Recognition of an anti-sigma F factor antagonist by a nanobody

Target, the anti-sigma F factor antagonist from Thermoanaerobacteraceae: MGAKFSKKDSTLVVKIEGELDHHEAERVKRAIDEEYEKKSCKNMIFELKNLTFMDSSGIGVIIGRYKKVKNNGGKVAIVNANQHLKKVIEVSGLLRIIKCYNSLEEAIKDM

Starting nanobody, numbered sequentially rather than by an antibody scheme: QVQLVESGGGLVQPGGSLRLSCAASRSSSSIYRMGWYRQAPGKERESVASHFSDGSTKYADSVKGRFTISRDNAKNTVYLQMNSLKPEDTAVYYCTTLDLRILERSWGQGTQVTVSS

Folding the sequences together gives this model.
Amino acid sequence: MGAKFSKKDSTLVVKIEGELDHHEAERVKRAIDEEYEKKSCKNMIFELKNLTFMDSSGIGVIIGRYKKVKNNGGKVAIVNANQHLKKVIEVSGLLRIIKCYNSLEEAIKDM
Amino acid sequence: QVQLVESGGGLVQPGGSLRLSCAASRSSSSIYRMGWYRQAPGKERESVASHFSDGSTKYADSVKGRFTISRDNAKNTVYLQMNSLKPEDTAVYYCTTLDLRILERSWGQGTQVTVSS
């Protein structure tokens, strides 16, 4: 599957679909970095409604983008992760640095 | 870290049934997801069925009502009961797990299922 992009104000919305594992991670990482820079975005929201699987490689993509956005003075959020993906996010420790929201609207309010 | 051994594949006529088994090398409370993927020749590997540690299950639309995933915790084994098999179910079926302790997916070697007259 891969990543699709939209922009809301200065926020890049990254919709990741399918599986984000070691097979897909590098391609998705490069696509996100290209779009983030091309559109001169500040913040980033990961829209995970249609993401069905994520492992440590996928967590690494998110952490790497968090560091990049933070260094640019922006904020990162995750929205619409299903219950099984939330479990992976929780045990990975990602919630210590990135908030999860149940809707894009809620995340945008904090941007 | 977890070794997976599949069995139960074979040749069957359309309308027939097969039961796949996947035994994990050891029990672990951190194995969150066990499931089956399949890959037909020339096609991408696709998820077929998943069984989560909370007891919930998920199925691909193409197999709903025909396939049933179950788990025997005492044997560290997950099963896929495949009924009403069709030629389009022909594929190599792979067992997979996700271990939350290391956030890594493990794969079995695969077992061939062939549905043909």

The structures and binding effects described here were predicted by computation, not measured.

Step 1. The sequence containing Y32Q/L100E/R105M was predicted to bind far more loosely than its parent, the starting nanobody. In the parent, binder Y32 hydrogen-bonded to target H84, binder L100 lay against target K87 and V91, and binder R105 formed salt bridges with target E19 and D21. Methionine cannot supply that charge, one possible cause of the loss. The variant had no reliable pose and was discarded.

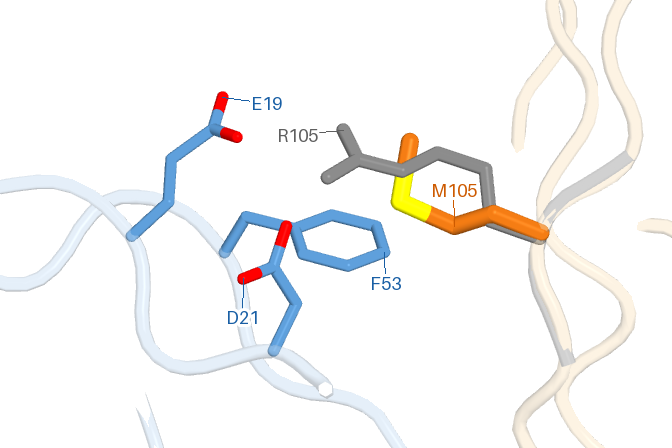
R105M overlaid on the parent's pose, with the old side chain gray, the new one orange and target E19, D21 and F53 blue. Dashes in these pictures mark polar contacts in a single prediction; the discussion ignores those that don't recur across predictions.

Step 2. The modelled interaction of the L98F/L103I variant gained strength, and it became the parent sequence. In CDR3, leucine 98 had touched only target F53, whereas phenylalanine also reached D55 and V88. Binder I103 kept the backbone hydrogen bond to target S56 and added packing against D55. Broader packing plausibly outweighed the loss of hydrogen bonds from binder R33 and S56, though neither mutation was tested alone.

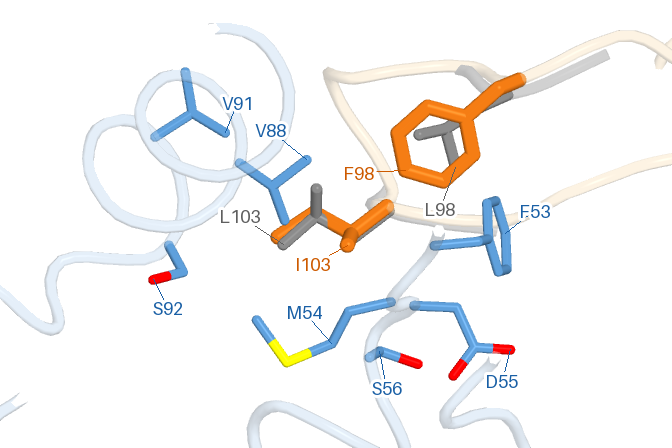
L98F/L103I with target F53, D55, S56, V88, V91 and S92.

Step 3. Next to the parent sequence, the Y32D/F98G variant was predicted to bind far worse. It removed the CDR1 ring that met target H84 and K87 and the CDR3 ring that covered target F53, D55 and V88. No dependable pose emerged, but aspartate and glycine were probably too small to replace that packing.

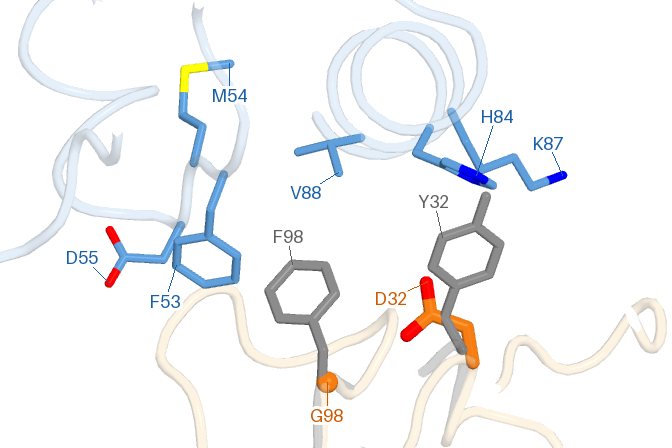
Y32D/F98G overlaid on the parent's pose, with target F53, D55, H84, K87 and V88.

Step 4. For Y32V/R33N/F98Y, the prediction was greatly weakened binding. Valine could not repeat the hydrogen bond from binder Y32 to target H84, and asparagine shortened a CDR1 side chain that had rested on target F53. Tyrosine added a hydroxyl to a ring beside target F53 and V88, where a polar group might be costly. Without a credible pose, these explanations remained tentative.

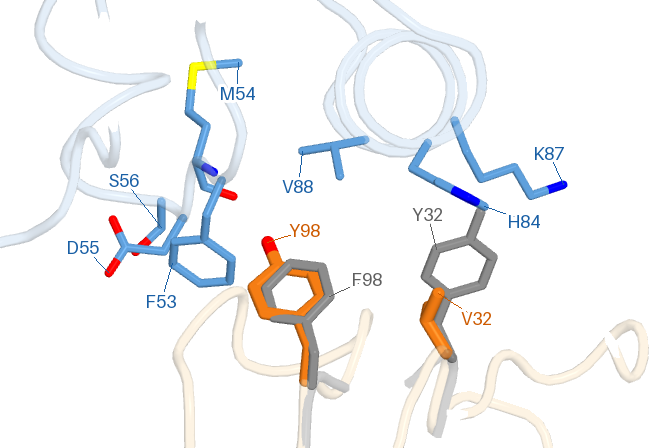
Y32V/F98Y overlaid on the parent's pose, with target F53, D55, H84, K87 and V88.

Step 5. The sequence containing R33M/E104V/R105T was expected to bind much more loosely than the parent and could not be placed reliably. Binder R33 and R105 had both touched target F53, while binder E104 hydrogen-bonded to target S56 close to the like-charged D55. Any relief of that repulsion was apparently outweighed, perhaps by losing the hydrogen bond and the salt bridges of binder R105.

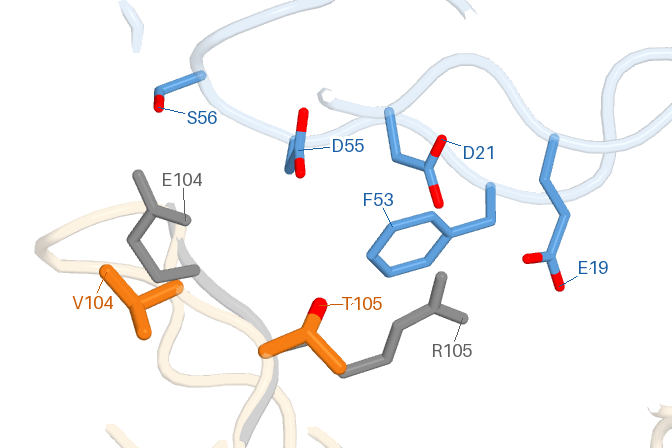
E104V/R105T overlaid on the parent's pose, with target E19, D21, F53, D55 and S56.

Step 6. The computed interaction of the F52S/S56D/I103Y variant lost strength against the parent sequence. Binder Y103 newly reached target I59 and hydrogen-bonded to the backbone of V91 and S92. In CDR2, however, S52 gave up the ring's packing on target H84, and binder D56 lay against target Q83. Binder Y32 also lost its hydrogen bond to target H84. Although binder R33 and F98 now engaged that histidine, the rearrangement may have cost more than it returned.

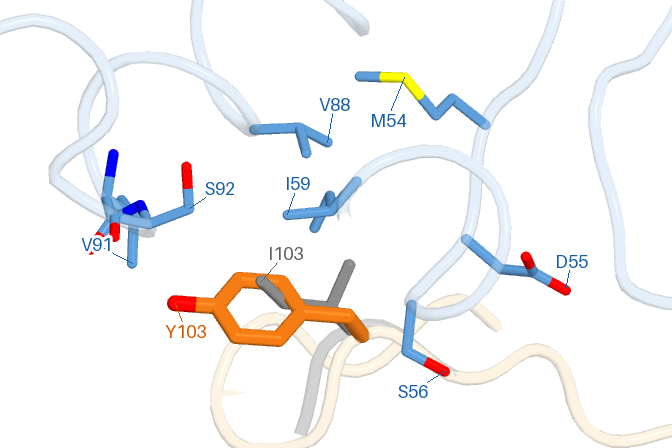
I103Y with target S56, I59, V88, V91 and S92.

Step 7. Compared with the parent sequence, the F98Y/L100F/E104A variant was predicted to bind far worse. Binder L100 had fitted against K87, V88 and V91 on a target helix, where phenylalanine may have been too bulky. The variant also added a hydroxyl at binder position 98 and removed the glutamate that bonded to target S56. Its pose was too uncertain to distinguish these effects.

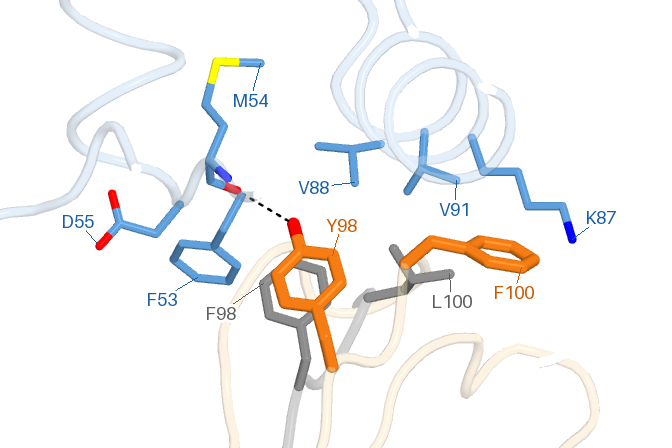
F98Y/L100F with target F53, D55, K87, V88 and V91.

Step 8. For R33F/F52Y/I103F, the prediction was improved binding, and this variant became the parent sequence. Binder F33 and Y52 retained their predecessors' packing on target F53 and H84, respectively. Binder F103 kept the backbone hydrogen bond and exchanged contact with target D55 for I59 and V88, while binder F98 lost touch with that valine. The more hydrophobic contacts at position 103 offered a likely explanation, though the gain belonged to the mutations jointly.

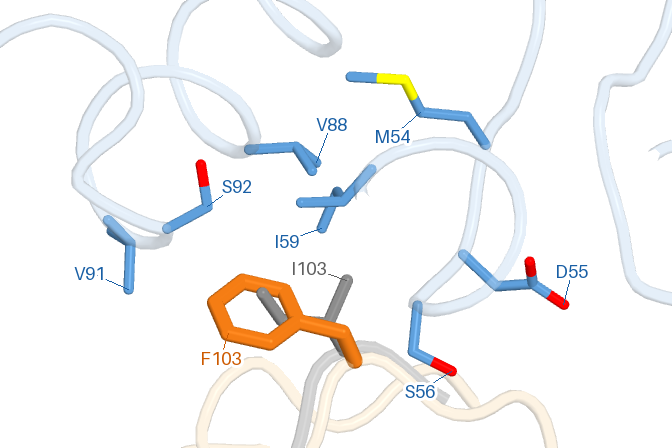
I103F with target D55, S56, I59, V88, V91 and S92.

Step 9. The sequence containing Y52I/F98E/F103G was predicted to bind far more loosely than its new parent. It lacked the rings that had met target H84, F53 and the patch around I59 and V91, and no convincing pose was found. Glutamate at binder position 98 might also have repelled target D55, while glycine could have made CDR3 more flexible.

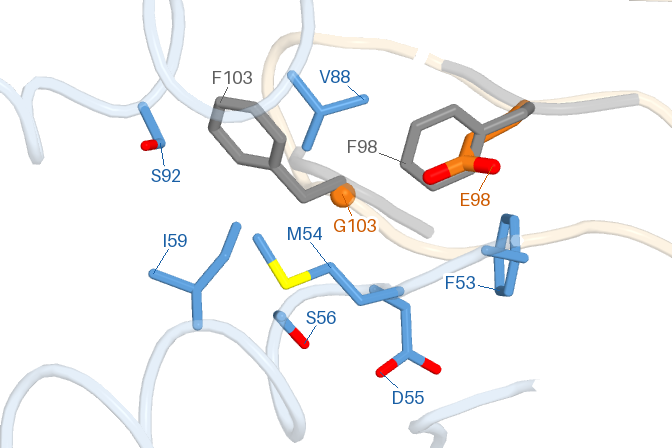
F98E/F103G overlaid on the parent's pose, with target F53, D55, S56, I59, V88 and S92.

Step 10. The modelled interaction of the E104L/R105S variant was far weaker than the parent's. These CDR3 mutations removed the side chains that hydrogen-bonded to target S56 and paired with target E19 and D21. The variant had no trustworthy pose despite retaining every aromatic residue, suggesting that the rings needed support from at least one of these polar neighbours.

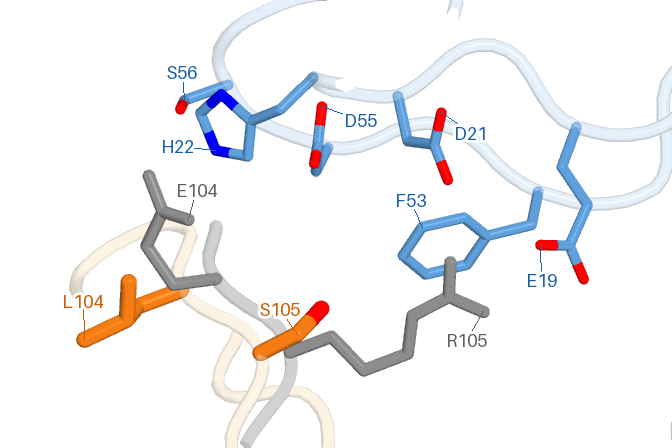
E104L/R105S overlaid on the parent's pose, with target E19, D21, H22, D55 and S56.

Step 11. Next to the parent sequence, the D54N/L100V variant was expected to bind far worse. Binder D54, in CDR2, had only grazed target H84, whereas binder L100 had packed against target K87, V88 and V91. Valine may have been too short for that surface, but its pose was unresolved, and the contacts did not fully explain so large a loss.

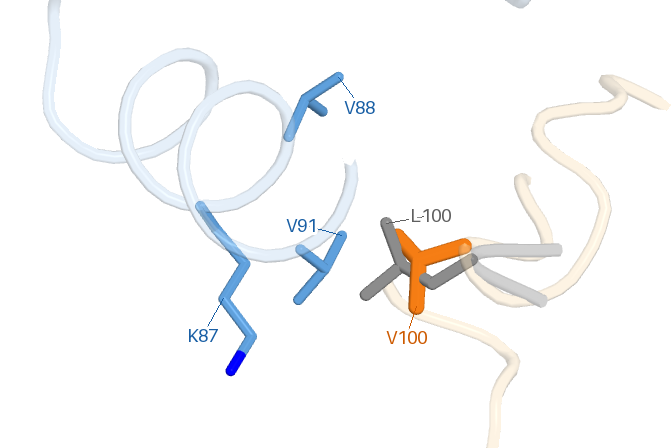
L100V with target K87, V88 and V91.

Step 12. For Y52Q/F98K/E104A, computed binding was sharply weakened relative to the parent. Flexible polar side chains replaced the rings against target H84 and F53, and alanine could not make the side-chain hydrogen bond to target S56. Lysine might have suited the nearby target D55, but no reliable pose supported such a pairing.

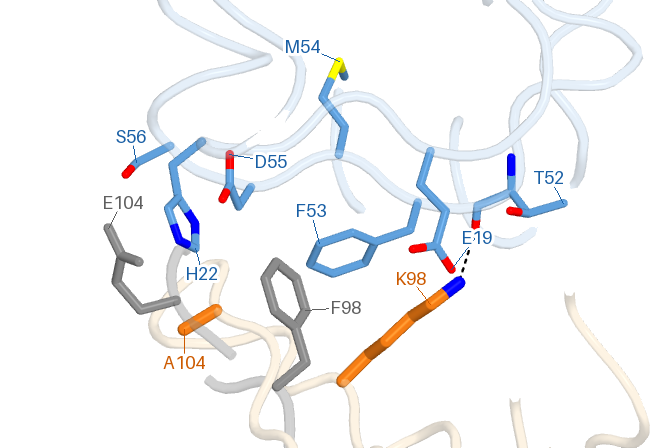
F98K/E104A with target E19, H22, F53, D55 and S56.

Step 13. The sequence containing L100F/F103Y was predicted to bind much more loosely than the parent. Both original CDR3 side chains had touched target V88 and V91, so enlarging them together may have crowded the same stretch of helix. The variant's placement was uncertain, leaving that explanation unconfirmed.

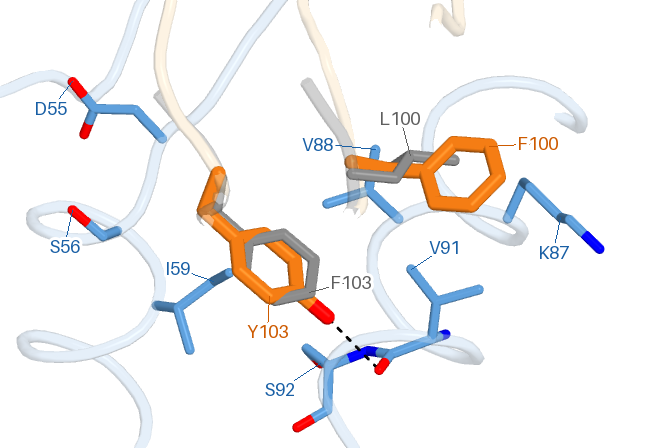
L100F/F103Y with target S56, I59, K87, V88, V91 and S92.

Step 14. The predicted interaction of the Y32L/Y52N variant lost a great deal of strength against the parent sequence. Both binder tyrosines had lain against target H84, with Y32 also hydrogen-bonding to it. No clear pose emerged, but the result was consistent with the histidine favouring aromatic neighbours.

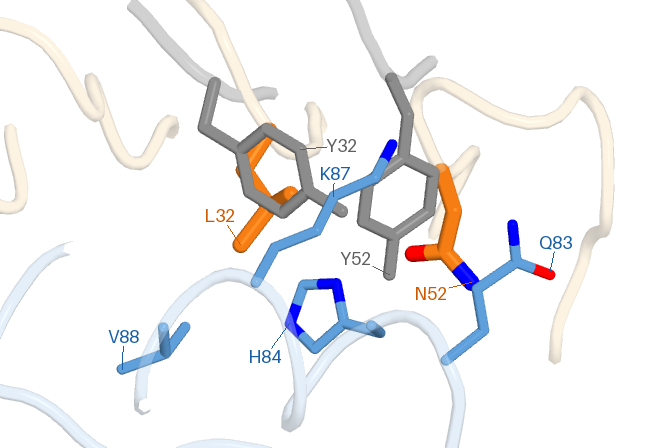
Y32L/Y52N with target Q83, H84, K87 and V88.

Step 15. Compared with the parent sequence, the F33R/L100I variant was predicted to bind better, and it became the new parent. The restored binder R33 only brushed target F53, against which phenylalanine had packed. Binder I100 met target K87, V88 and V91 as leucine had, and binder F98 regained contact with target V88. Isoleucine's different branching may have improved the fit, but its effect was not separated from the reversion.

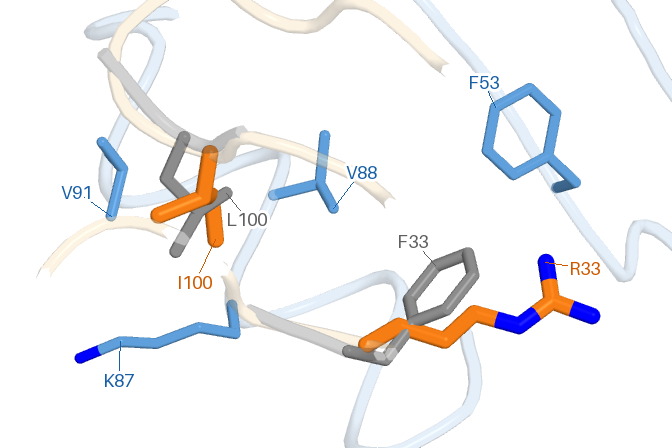
F33R/L100I with target F53, K87, V88 and V91.

Step 16. For Y52N/S56K, the prediction was much weaker binding than the parent's. Binder Y52 had packed against target H84, and binder S56 had hydrogen-bonded to it. The new N52 made no stable contact, while K56 lay against target Q83. Binder F98 reached target H84, but binder Y32 lost its hydrogen bond there and binder I100 lost contact with target K87. CDR2 therefore seemed to help seat the other loops on this helix.

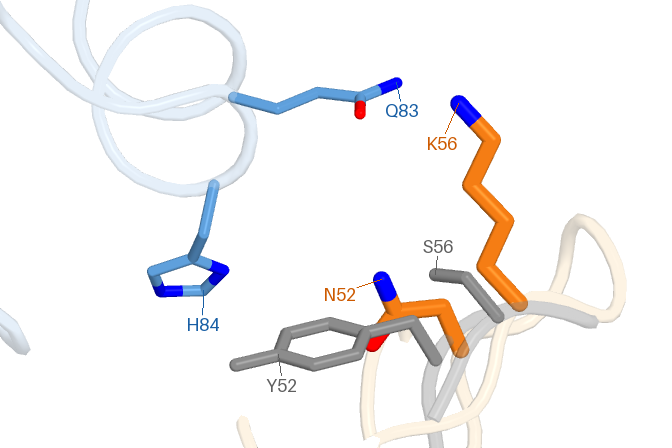
Y52N/S56K with target Q83 and H84.

Step 17. The sequence containing Y32R/Y52D was predicted to bind far more loosely than the parent. Binder R32 retained packing on target K87 but lost the tyrosine's hold on H84, which binder D52 scarcely reached. Binder R33 and F98 gained contact with the histidine, apparently without compensating for the tyrosines.

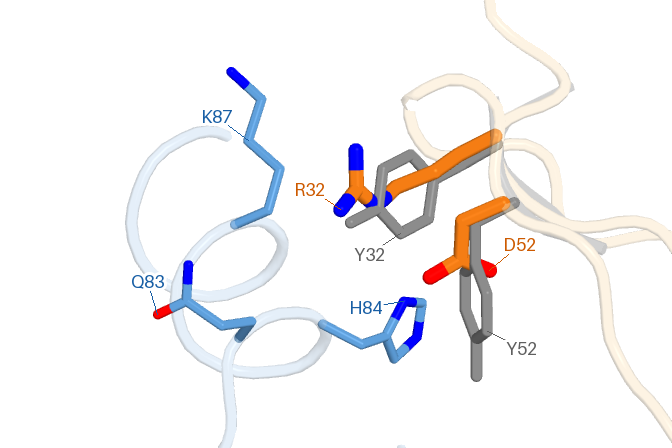
Y32R/Y52D with target Q83, H84 and K87.

The best design was the sequence from step 15, which differed from the start by F52Y/L98F/L100I/L103F. It was predicted to bind far better than the starting nanobody, and its interface was modelled with confidence.

Final sequence: QVQLVESGGGLVQPGGSLRLSCAASRSSSSIYRMGWYRQAPGKERESVASHYSDGSTKYADSVKGRFTISRDNAKNTVYLQMNSLKPEDTAVYYCTTFDIRIFERSWGQGTQVTVSS

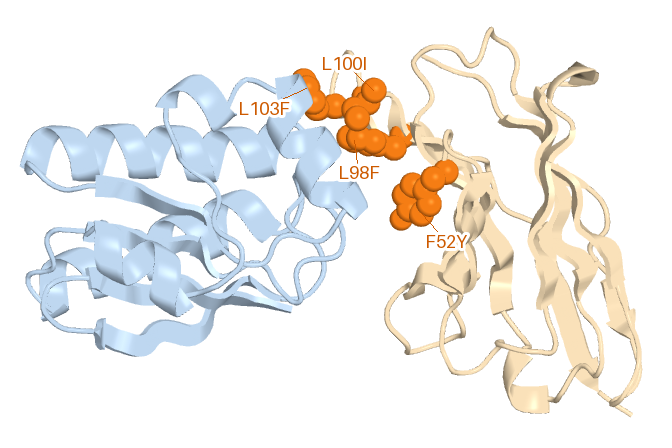
The final complex, with the target pale blue, the binder pale orange and side chains that differ from the start shown as orange spheres.

The predictions favoured a hydrophobic centre in CDR3: phenylalanine at 98 against target F53, D55 and V88, isoleucine at 100 against target K87, V88 and V91, and phenylalanine at 103 against target I59, V88, V91 and S92, with its backbone bonded to target S56. Around target H84, they favoured binder Y32, an aromatic ring at 52 and a hydrogen-bonding serine at 56. Polar contacts completed the interface, with binder R105 pairing with target E19 and D21, binder E104 hydrogen-bonding to target H22 and S56, and the unmutated framework Y37 bonding to target E19.

The predictions disfavoured variants that removed the rings at binder positions 32 or 52, put glycine, tyrosine or a charge at 98, departed from leucine or isoleucine at 100, put glycine or tyrosine at 103, or neutralised 104 or 105. Because every step combined mutations, these preferences were inferred from groups of changes rather than established for single residues.